Side-chain replacements in a nanobody against urease subunit gamma

The target was urease subunit gamma from Corynebacterium glutamicum.

Target sequence: MHITPREQEKLMIVVAADLARRRKDRGLKLNHPEAVALITYELIEGARDGRTVADLMSWGSTILTRDDVLEGIPEMIPDIQVEATFDDGTKLVTVHNPIR

Starting nanobody: EVQLVESGGGLVQPGGSLRLSCAASGRTFGINVMAWYRQAPGKGRELVAGIDSGDDTRYADSVKGRFTISRDNAKNTLYLQMNSLRPEDTAVYYCVALEPDPSPGTVTIANFNVYWGQGTLVTVSS

This is the structural model for those sequences.
């Protein structure tokens, strides 16, 4: 069974997000790639769960707070754009100011 | 661009041990997660173990307590120590690296590069 390049990317995003969540649950602050991976994973899974683009764009700013990340990280991510697959096709989810 | 080269595979008896290495070269600054995947004949690729930049690790249930992932950042090398090997561990083992896009700016596009090695064969047989 052959895994496509996009499926391979998704498998690694799952690993990256799981490790970032374990770090956050231990009370450790996330760095830039950890924060991006966790937000990306949650938005992708939300789309698969049948949530709408509008819902995810609003909810996406609640995934991480400034206390969850290292100093400076929120300012490094003024907007984040994630390509996610919904029941009716692949769409872009843009979250403004995702870490508040 | 990142290149990954695995080594250390071979034939080993059940109960034996083997240590896999994965040398990373090229533009490795952005890599934040590395992992070992394996693919047995006729099966899909499965996660064996993953490690992030903070040394937090994750293992497949089938290998917990027997395998240990580690890395040496000074050498840009990932390791997998495999103990108490079983015939069902027979597979091609792949080193994998994830490079998230570190581009700060007005819009961060969540793009990830996934780099795979060519694989190293581990055969566990009498």
């Amino acid at each position: 069974m052959h895994i496509t390049p996009r499926e391979q990317e998704k498998l690694m995003i799952v690993v990256a997000a799981d490790l970032a969540r374990r770090r956050k649950d231990r009370g450790l602050k996330l760095n830039h790639p950890e924060a991006v991976a966790l937000i990306t994973y949650e938005l992708i899974e939300g789309a698969r769960d049948g949530r709408t683009v509008a819902d995810l764009m609003s909810w996406g700013s609640t995934i991480l707070t400034r206390d969850d990340v290292l100093e400076g990280i929120p300012e490094m991510i003024p907007d984040i754009q994630v390509e996610a697959t919904f029941d009716d096709g692949t769409k872009l989810v843009t979250v403004h100011n995702p870490i508040r | 661009e990142v290149q990954l080269v695995e080594s250390g595979g071979g034939l080993v008896q059940p109960g034996g041990s083997l240590r896999l290495s994965c040398a990373a070269s090229g533009r490795t600054f952005g890599i934040n997660v590395m992992a070992w995947y394996r693919q047995a004949p006729g099966k899909g690729r499965e996660l064996v173990a993953g490690i992030d930049s903070g040394d937090d690790t994750r293992y497949a249930d089938s290998v917990k307590g027997r395998f240990t992932i580690s890395r040496d950042n000074a050498k840009n090398t990932l390791y997998l120590q495999m103990n108490s090997l079983r015939p069902e561990d027979t597979a091609v083992y792949y080193c994998v690296a994830l490079e998230p896009d570190p581009s700060p700016g007005t819009v961060t596009i969540a793009n990830f590069n996934v780099y795979w090695g060519q694989g190293t064969l581990v055969t566990v047989s009498s």

Nothing was measured at the bench, so every structure and every effect on binding here is a model's prediction.

Round 1 made S53R and D56Y in the nanobody's CDR2 (numbered sequentially along the chain). Our model estimated that the pair left binding about unchanged. Neither the start nor this variant had a reliable position on the target, so no contacts could explain the result. The start remained the best design so far.

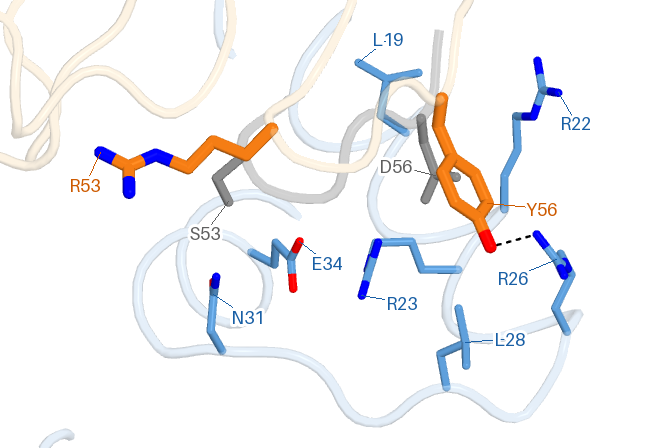
S53R and D56Y with target Arg22, Arg23, Arg26 and Glu34, showing old side chains in gray, new ones in orange and target residues in blue. Throughout, dashed lines are the polar contacts of just the one model drawn; the discussion ignores those that don't recur across predictions.

Round 2 moved to CDR3 with G105K and A110S. In this variant, predicted recognition of the target was poorer, and both replacements were dropped. Losing a glycine can restrict a loop's shape, but with the docking still uncertain, that was only a guess.

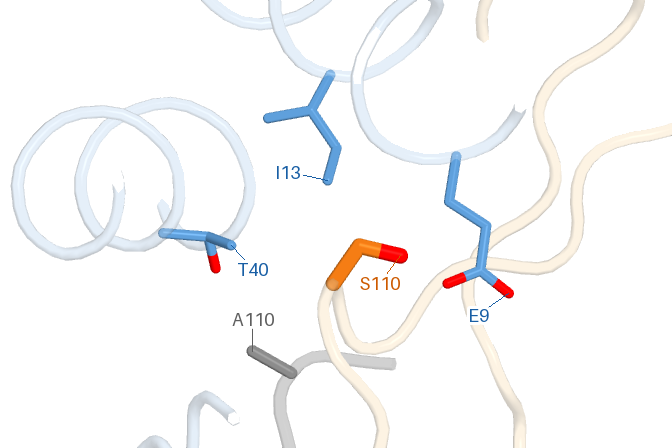
A110S with target Glu9, Ile13 and Thr40, the old binder overlaid on the new pose.

Round 3 tried G54D in CDR2. Honestly, the mutant looked like a wash in the prediction. The extra negative charge did not settle the nanobody into a definite binding mode, and the start was retained.

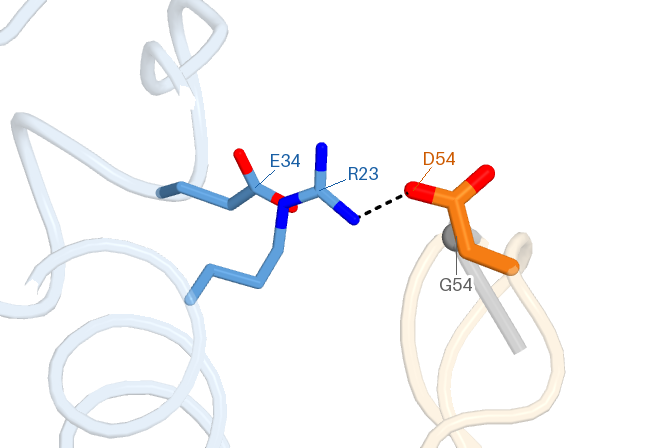
G54D with target Arg23 and Glu34.

In round 4, F112M, applied to CDR3, yielded what was probably a looser binder in the model. A flat aromatic ring gave way to a flexible chain, though there were no trustworthy contacts to show what that cost. The nanobody kept Phe112.

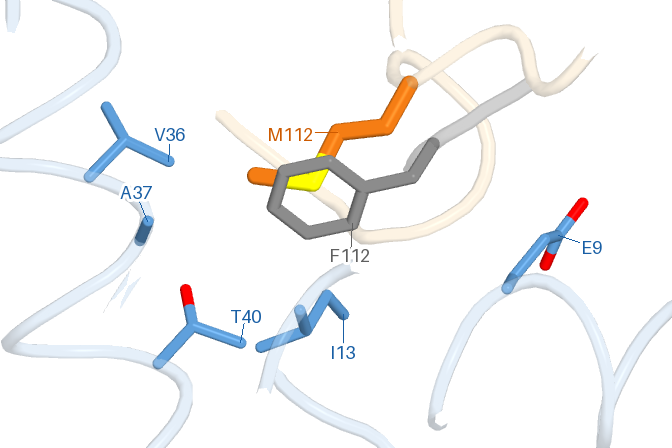
F112M with target Ile13, Val36 and Ala37.

Round 5 concerned V107N and T108R in CDR3, and predicted binding held about level. Unlike the start, this variant had readable contacts. Its Arg108 lay against target Glu83, forming a salt bridge and a backbone-to-backbone hydrogen bond, but also came near the positive target Arg6. Its Asn107 found no consistent partner. Attraction and repulsion may have offset each other, and neither replacement was kept.

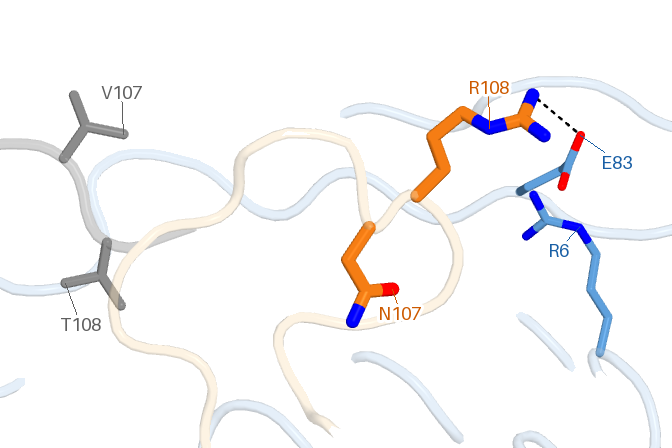
V107N and T108R with target Arg6 and Glu83, the old binder overlaid on the new pose.

Round 6 combined N32K in CDR1, T57Q in CDR2, and V107K and I109S in CDR3. Our model estimated that the set diminished binding, so it was discarded. Stripping hydrophobic side chains from CDR3 could have hurt, but there was no dependable complex to check that against.

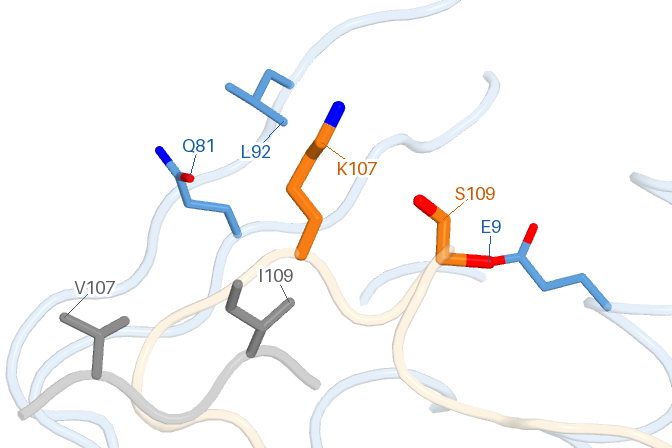
V107K and I109S with target Glu9, Gln81 and Leu92, the old binder overlaid on the new pose.

Round 7 put D52L, S53T and G54M into CDR2 and G105I into CDR3. Modelled recognition of the target was poorer. Greasier loops left the placement as unresolved as before, so no single replacement could be blamed, and the start stayed on.

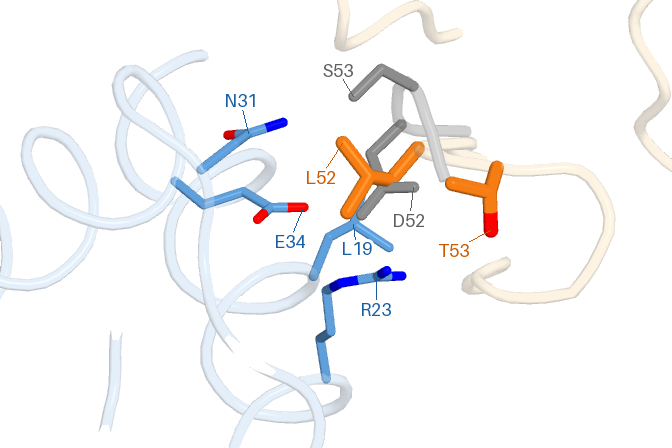
D52L and S53T with target Leu19, Arg23, Asn31 and Glu34.

Round 8 paired R58I in CDR2 with F112W in CDR3. Honestly, this mutant looked like a large improvement in predicted binding, and it took up a well-defined position. The nanobody's Ile58 rested on a helical patch made of target Val15, Asp18, Leu19 and Arg22, while its Trp112 covered target Pro33, Val36 and Ala37.

Isoleucine plausibly suited the nonpolar parts of that patch and avoided setting a positive charge beside target Arg22. Tryptophan offered a broader ring than phenylalanine to spread over small hydrophobic side chains. The two arrived together, so the credit could not be divided, and both were carried forward in the new best design so far.

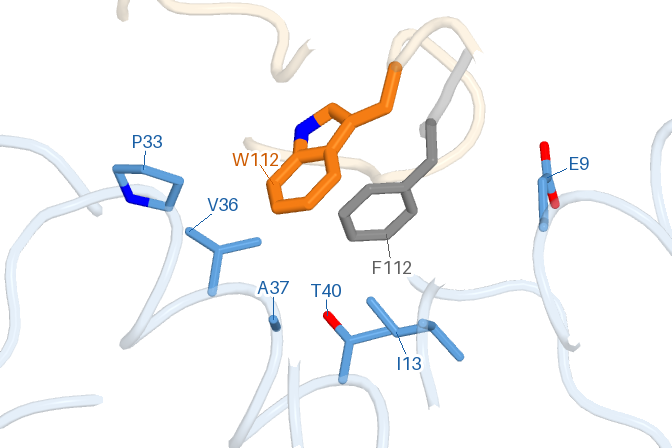
F112W with target Ile13, Pro33, Val36 and Ala37.

In round 9, N32L in CDR1, T57E and I58W in CDR2, and L98D in CDR3 yielded a far looser predicted binder, whose placement became uncertain. Beforehand, the nanobody's Asn32 and Thr57 had only grazed the target, whereas Ile58 had sat on its helical patch and Leu98 against target Met12. Crowding from tryptophan or a charge beside that methionine seemed the likelier causes, though neither was isolated. All four were dropped.

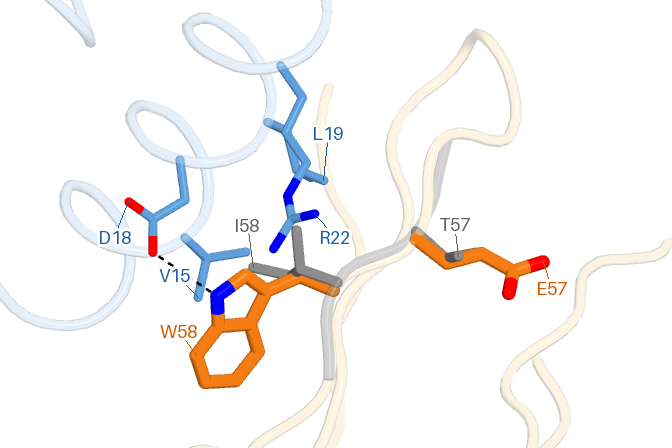
T57E and I58W with target Val15, Asp18, Leu19 and Arg22.

Round 10 was about I109T in CDR3, and predicted binding probably worsened. Threonine touched target Ile13 and Thr40 just as isoleucine had. Elsewhere, nanobody Trp112 reached target Ile13 and nanobody Trp116 lost target Ile3. The smaller side chain may have buried less nonpolar surface without earning a hydrogen bond in return. Isoleucine stayed.

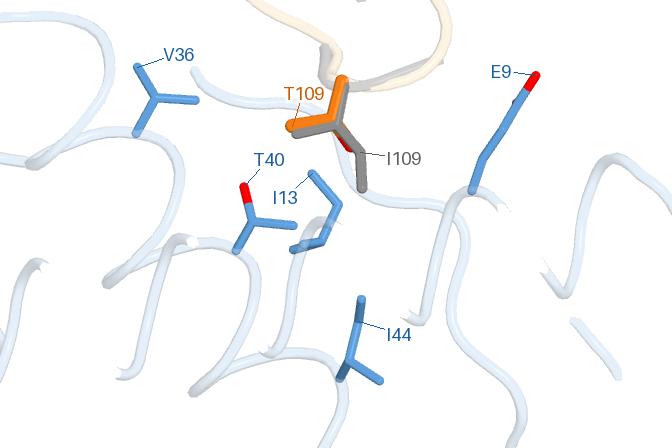
I109T with target Glu9, Ile13 and Thr40.

Round 11 made P100M in CDR3, which our model estimated to diminish binding. Either residue leaned on target Pro33, but the surroundings shifted. Nanobody Pro102 met target His32, and nanobody Pro104 and Gly105 engaged target Met76. Meanwhile the nanobody's Tyr37, Arg45 and Val107 let go of target Leu11, Ile3 and Ile77, respectively. Proline's rigidity may have held the loop in a more useful shape, and it was retained.

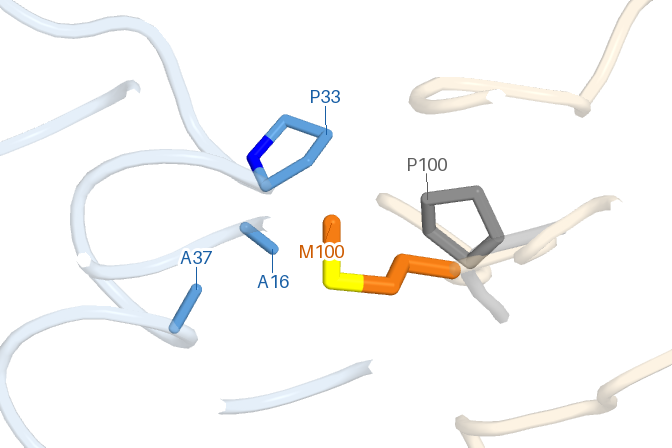
P100M with target Ala16, Pro33 and Ala37.

Round 12 tested I58K in CDR2. In this variant, computed recognition was far poorer. Lysine formed a salt bridge with target Asp18, but gave up isoleucine's packing on target Val15, Leu19 and Arg22 and brought its charge near that arginine. Some contacts appeared elsewhere, while CDR3 lost others with target Pro33, Ile77 and Gln81. Apparently the salt bridge could not pay for the lost packing and added repulsion, so the nanobody kept Ile58.

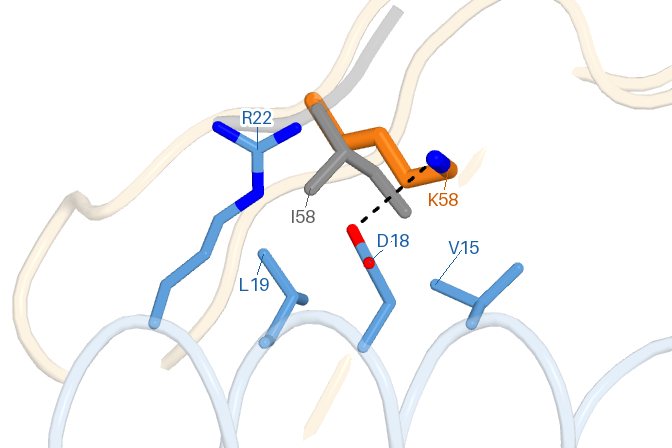
I58K with target Val15, Asp18, Leu19 and Arg22.

Round 13 tried D56Y alone in CDR2. Frankly, the modelled mutant looked like a wash. The nanobody's Asp56 had formed salt bridges with target Arg23 and Arg26. Tyrosine instead lay against both arginines and target Leu28 and hydrogen-bonded to Arg26, while nanobody Asp52 picked up a salt bridge to Arg23. This seemed an even trade between two ways of meeting a basic patch, and it was not adopted.

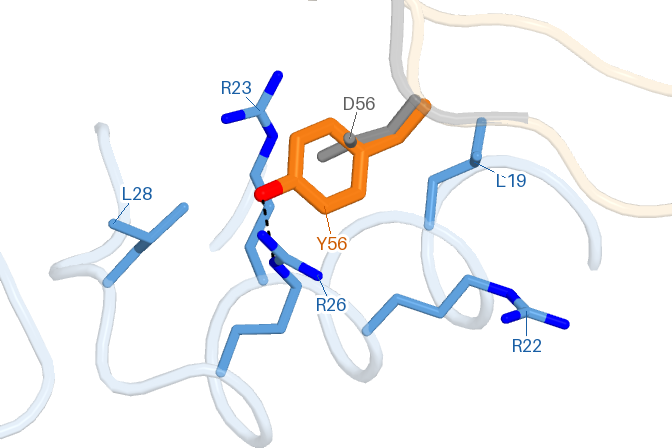
D56Y with target Arg23, Arg26 and Leu28.

In round 14, D52N in CDR2 and I109T in CDR3 yielded a binder predicted to be about equivalent to the best design so far. The nanobody's Asn52 removed a negative charge near target Glu34 and touched target Leu19. Its Thr109 stayed on target Ile13 and Thr40 and this time hydrogen-bonded to target Glu9, as did the backbone of its Ala110. Nanobody Trp116 gained a hydrogen bond to target Gln8 but lost target Ile3. The appealing new contacts brought no clear net gain, and the pair was set aside.

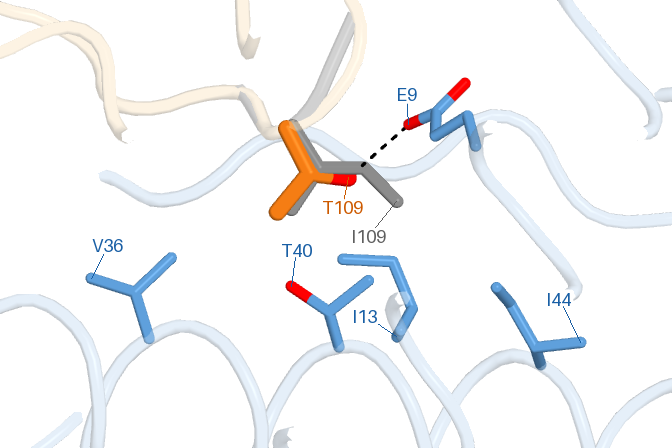
I109T with target Glu9, Ile13 and Thr40.

Round 15 brought D52N together with T108S, I109T and A110S in CDR3, and predicted binding improved slightly. The nanobody's Asn52 only brushed target Leu19 and Glu34, without aspartate's repulsion. Its Ser108 preserved threonine's hydrogen bond to the backbone of target Gln81. Its Thr109 added packing and a hydrogen bond with target Glu9, and the backbone of Ser110 bonded to that same glutamate, which alanine had scarcely reached.

Only the serines distinguished this variant from round 14, so they may have helped the loop settle, but the similar contacts did not really explain the difference. All four replacements went into the new best design so far.

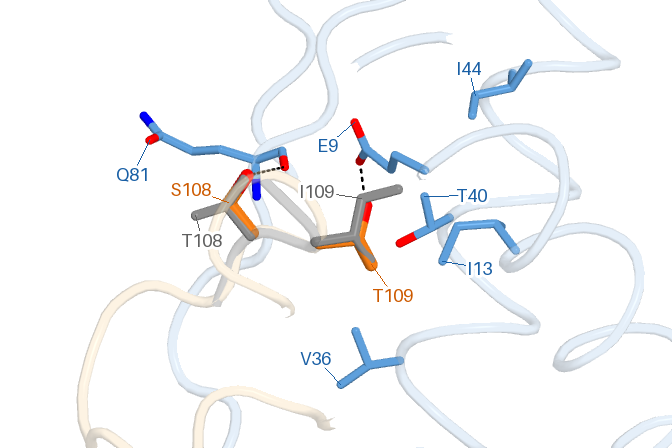
T108S and I109T with target Glu9, Ile13, Thr40 and Gln81.

Round 16 combined D56Y in CDR2 with T109L in CDR3. Our model estimated that they greatly diminished binding, and it could no longer place the nanobody reliably. The replacements removed the carboxylate facing target Arg23 and Arg26 and the hydroxyl facing target Glu9. Since D56Y had been tolerated earlier, suspicion fell on leucine, although it was not tested alone. Isoleucine and threonine both branch right next to the backbone and leucine does not, so shape may have mattered. Neither replacement was kept.

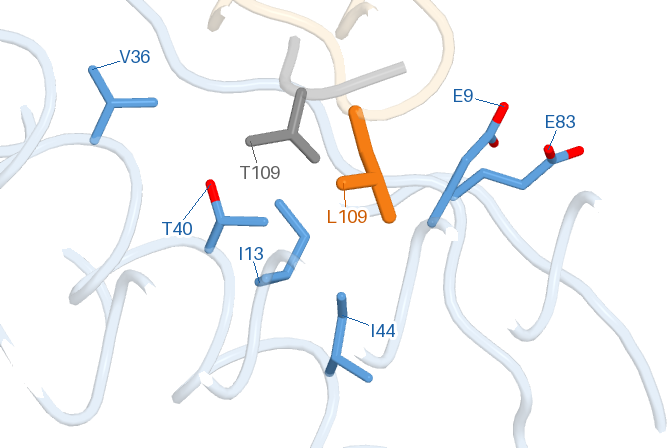
T109L with target Glu9, Ile13, Thr40 and Ile44.

Round 17 returned to G54D in CDR2. In this variant, predicted recognition was slightly better, and the replacement was carried forward. Glycine had made no lasting contact, whereas aspartate formed a salt bridge with target Arg23. Nearby target Glu34 may have limited the gain through repulsion. The same replacement had made no clear difference in round 3, perhaps because a salt bridge helps only once the rest of the binder is seated.

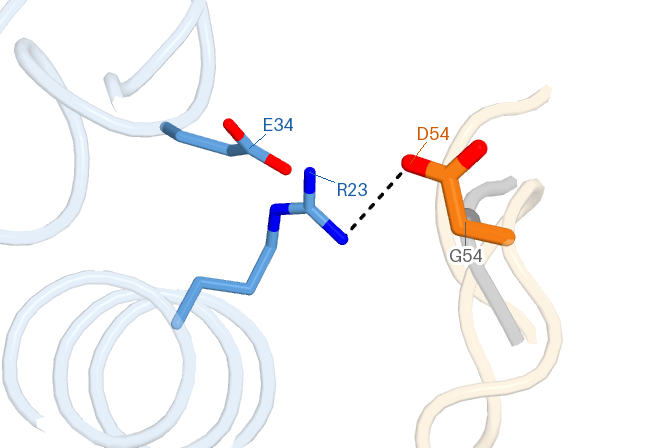
G54D with target Arg23 and Glu34.

In round 18, N52S and D54G in CDR2, applied with T109L and W112F in CDR3, yielded a far looser binder in the model. The nanobody's Ser52 rested on target Leu19, but its Gly54 could not bridge to target Arg23. Its Leu109 reached target Ile44 while losing Glu9, and its Phe112 held target Ile13 and Val36 while losing Pro33 and Ala37. Several of these losses could have contributed, and the whole set was rejected.

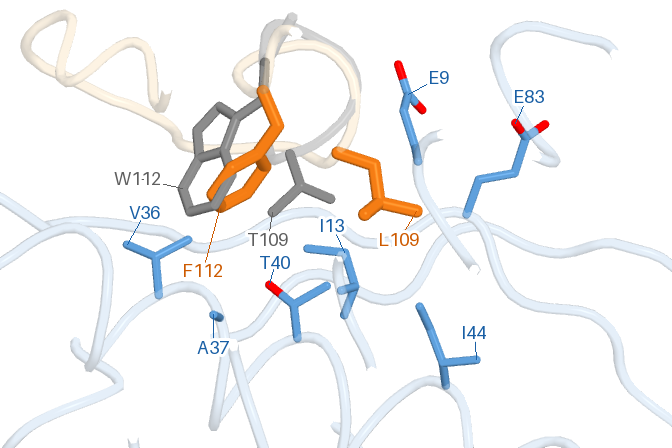
T109L and W112F with target Glu9, Ile13, Val36, Ala37 and Ile44.

The best design overall was the one from round 17, carrying D52N, G54D, R58I, T108S, I109T, A110S and F112W. It was predicted to bind far better than the start, with a confidently modelled interface.

Final nanobody: EVQLVESGGGLVQPGGSLRLSCAASGRTFGINVMAWYRQAPGKGRELVAGINSDDDTIYADSVKGRFTISRDNAKNTLYLQMNSLRPEDTAVYYCVALEPDPSPGTVSTSNWNVYWGQGTLVTVSS

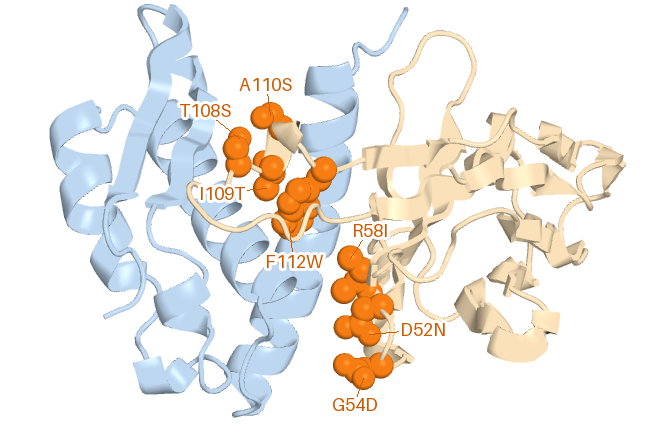
The whole final complex, with the target pale blue, the nanobody pale orange and side chains that differ from the start as orange spheres.

The predictions chiefly favored well-fitted hydrophobic side chains against the target's helices. That meant nanobody Ile58 on target Val15, Asp18, Leu19 and Arg22, together with the broad ring of nanobody Trp112 over target Ile13, Pro33, Val36 and Ala37. Unchanged residues completed the surface, including nanobody Leu98 on target Met12, nanobody Pro100 on target Pro33, and nanobody Val107 pairing its backbone with the target strand at Asp79 and Gln81.

Smaller predicted gains came with polar matching. The model favored an aspartate at nanobody position 54 facing target Arg23 and, as a group, a neutral Asn52 near target Glu34 plus a serine-flanked Thr109 bonding to target Glu9. Nanobody position 56 accepted aspartate or tyrosine when tested alone. The predictions argued against lysine at nanobody position 58, methionine in place of Pro100, and combinations that put leucine at 109, shrank Trp112, or added bulk at 58 along with charge at 98.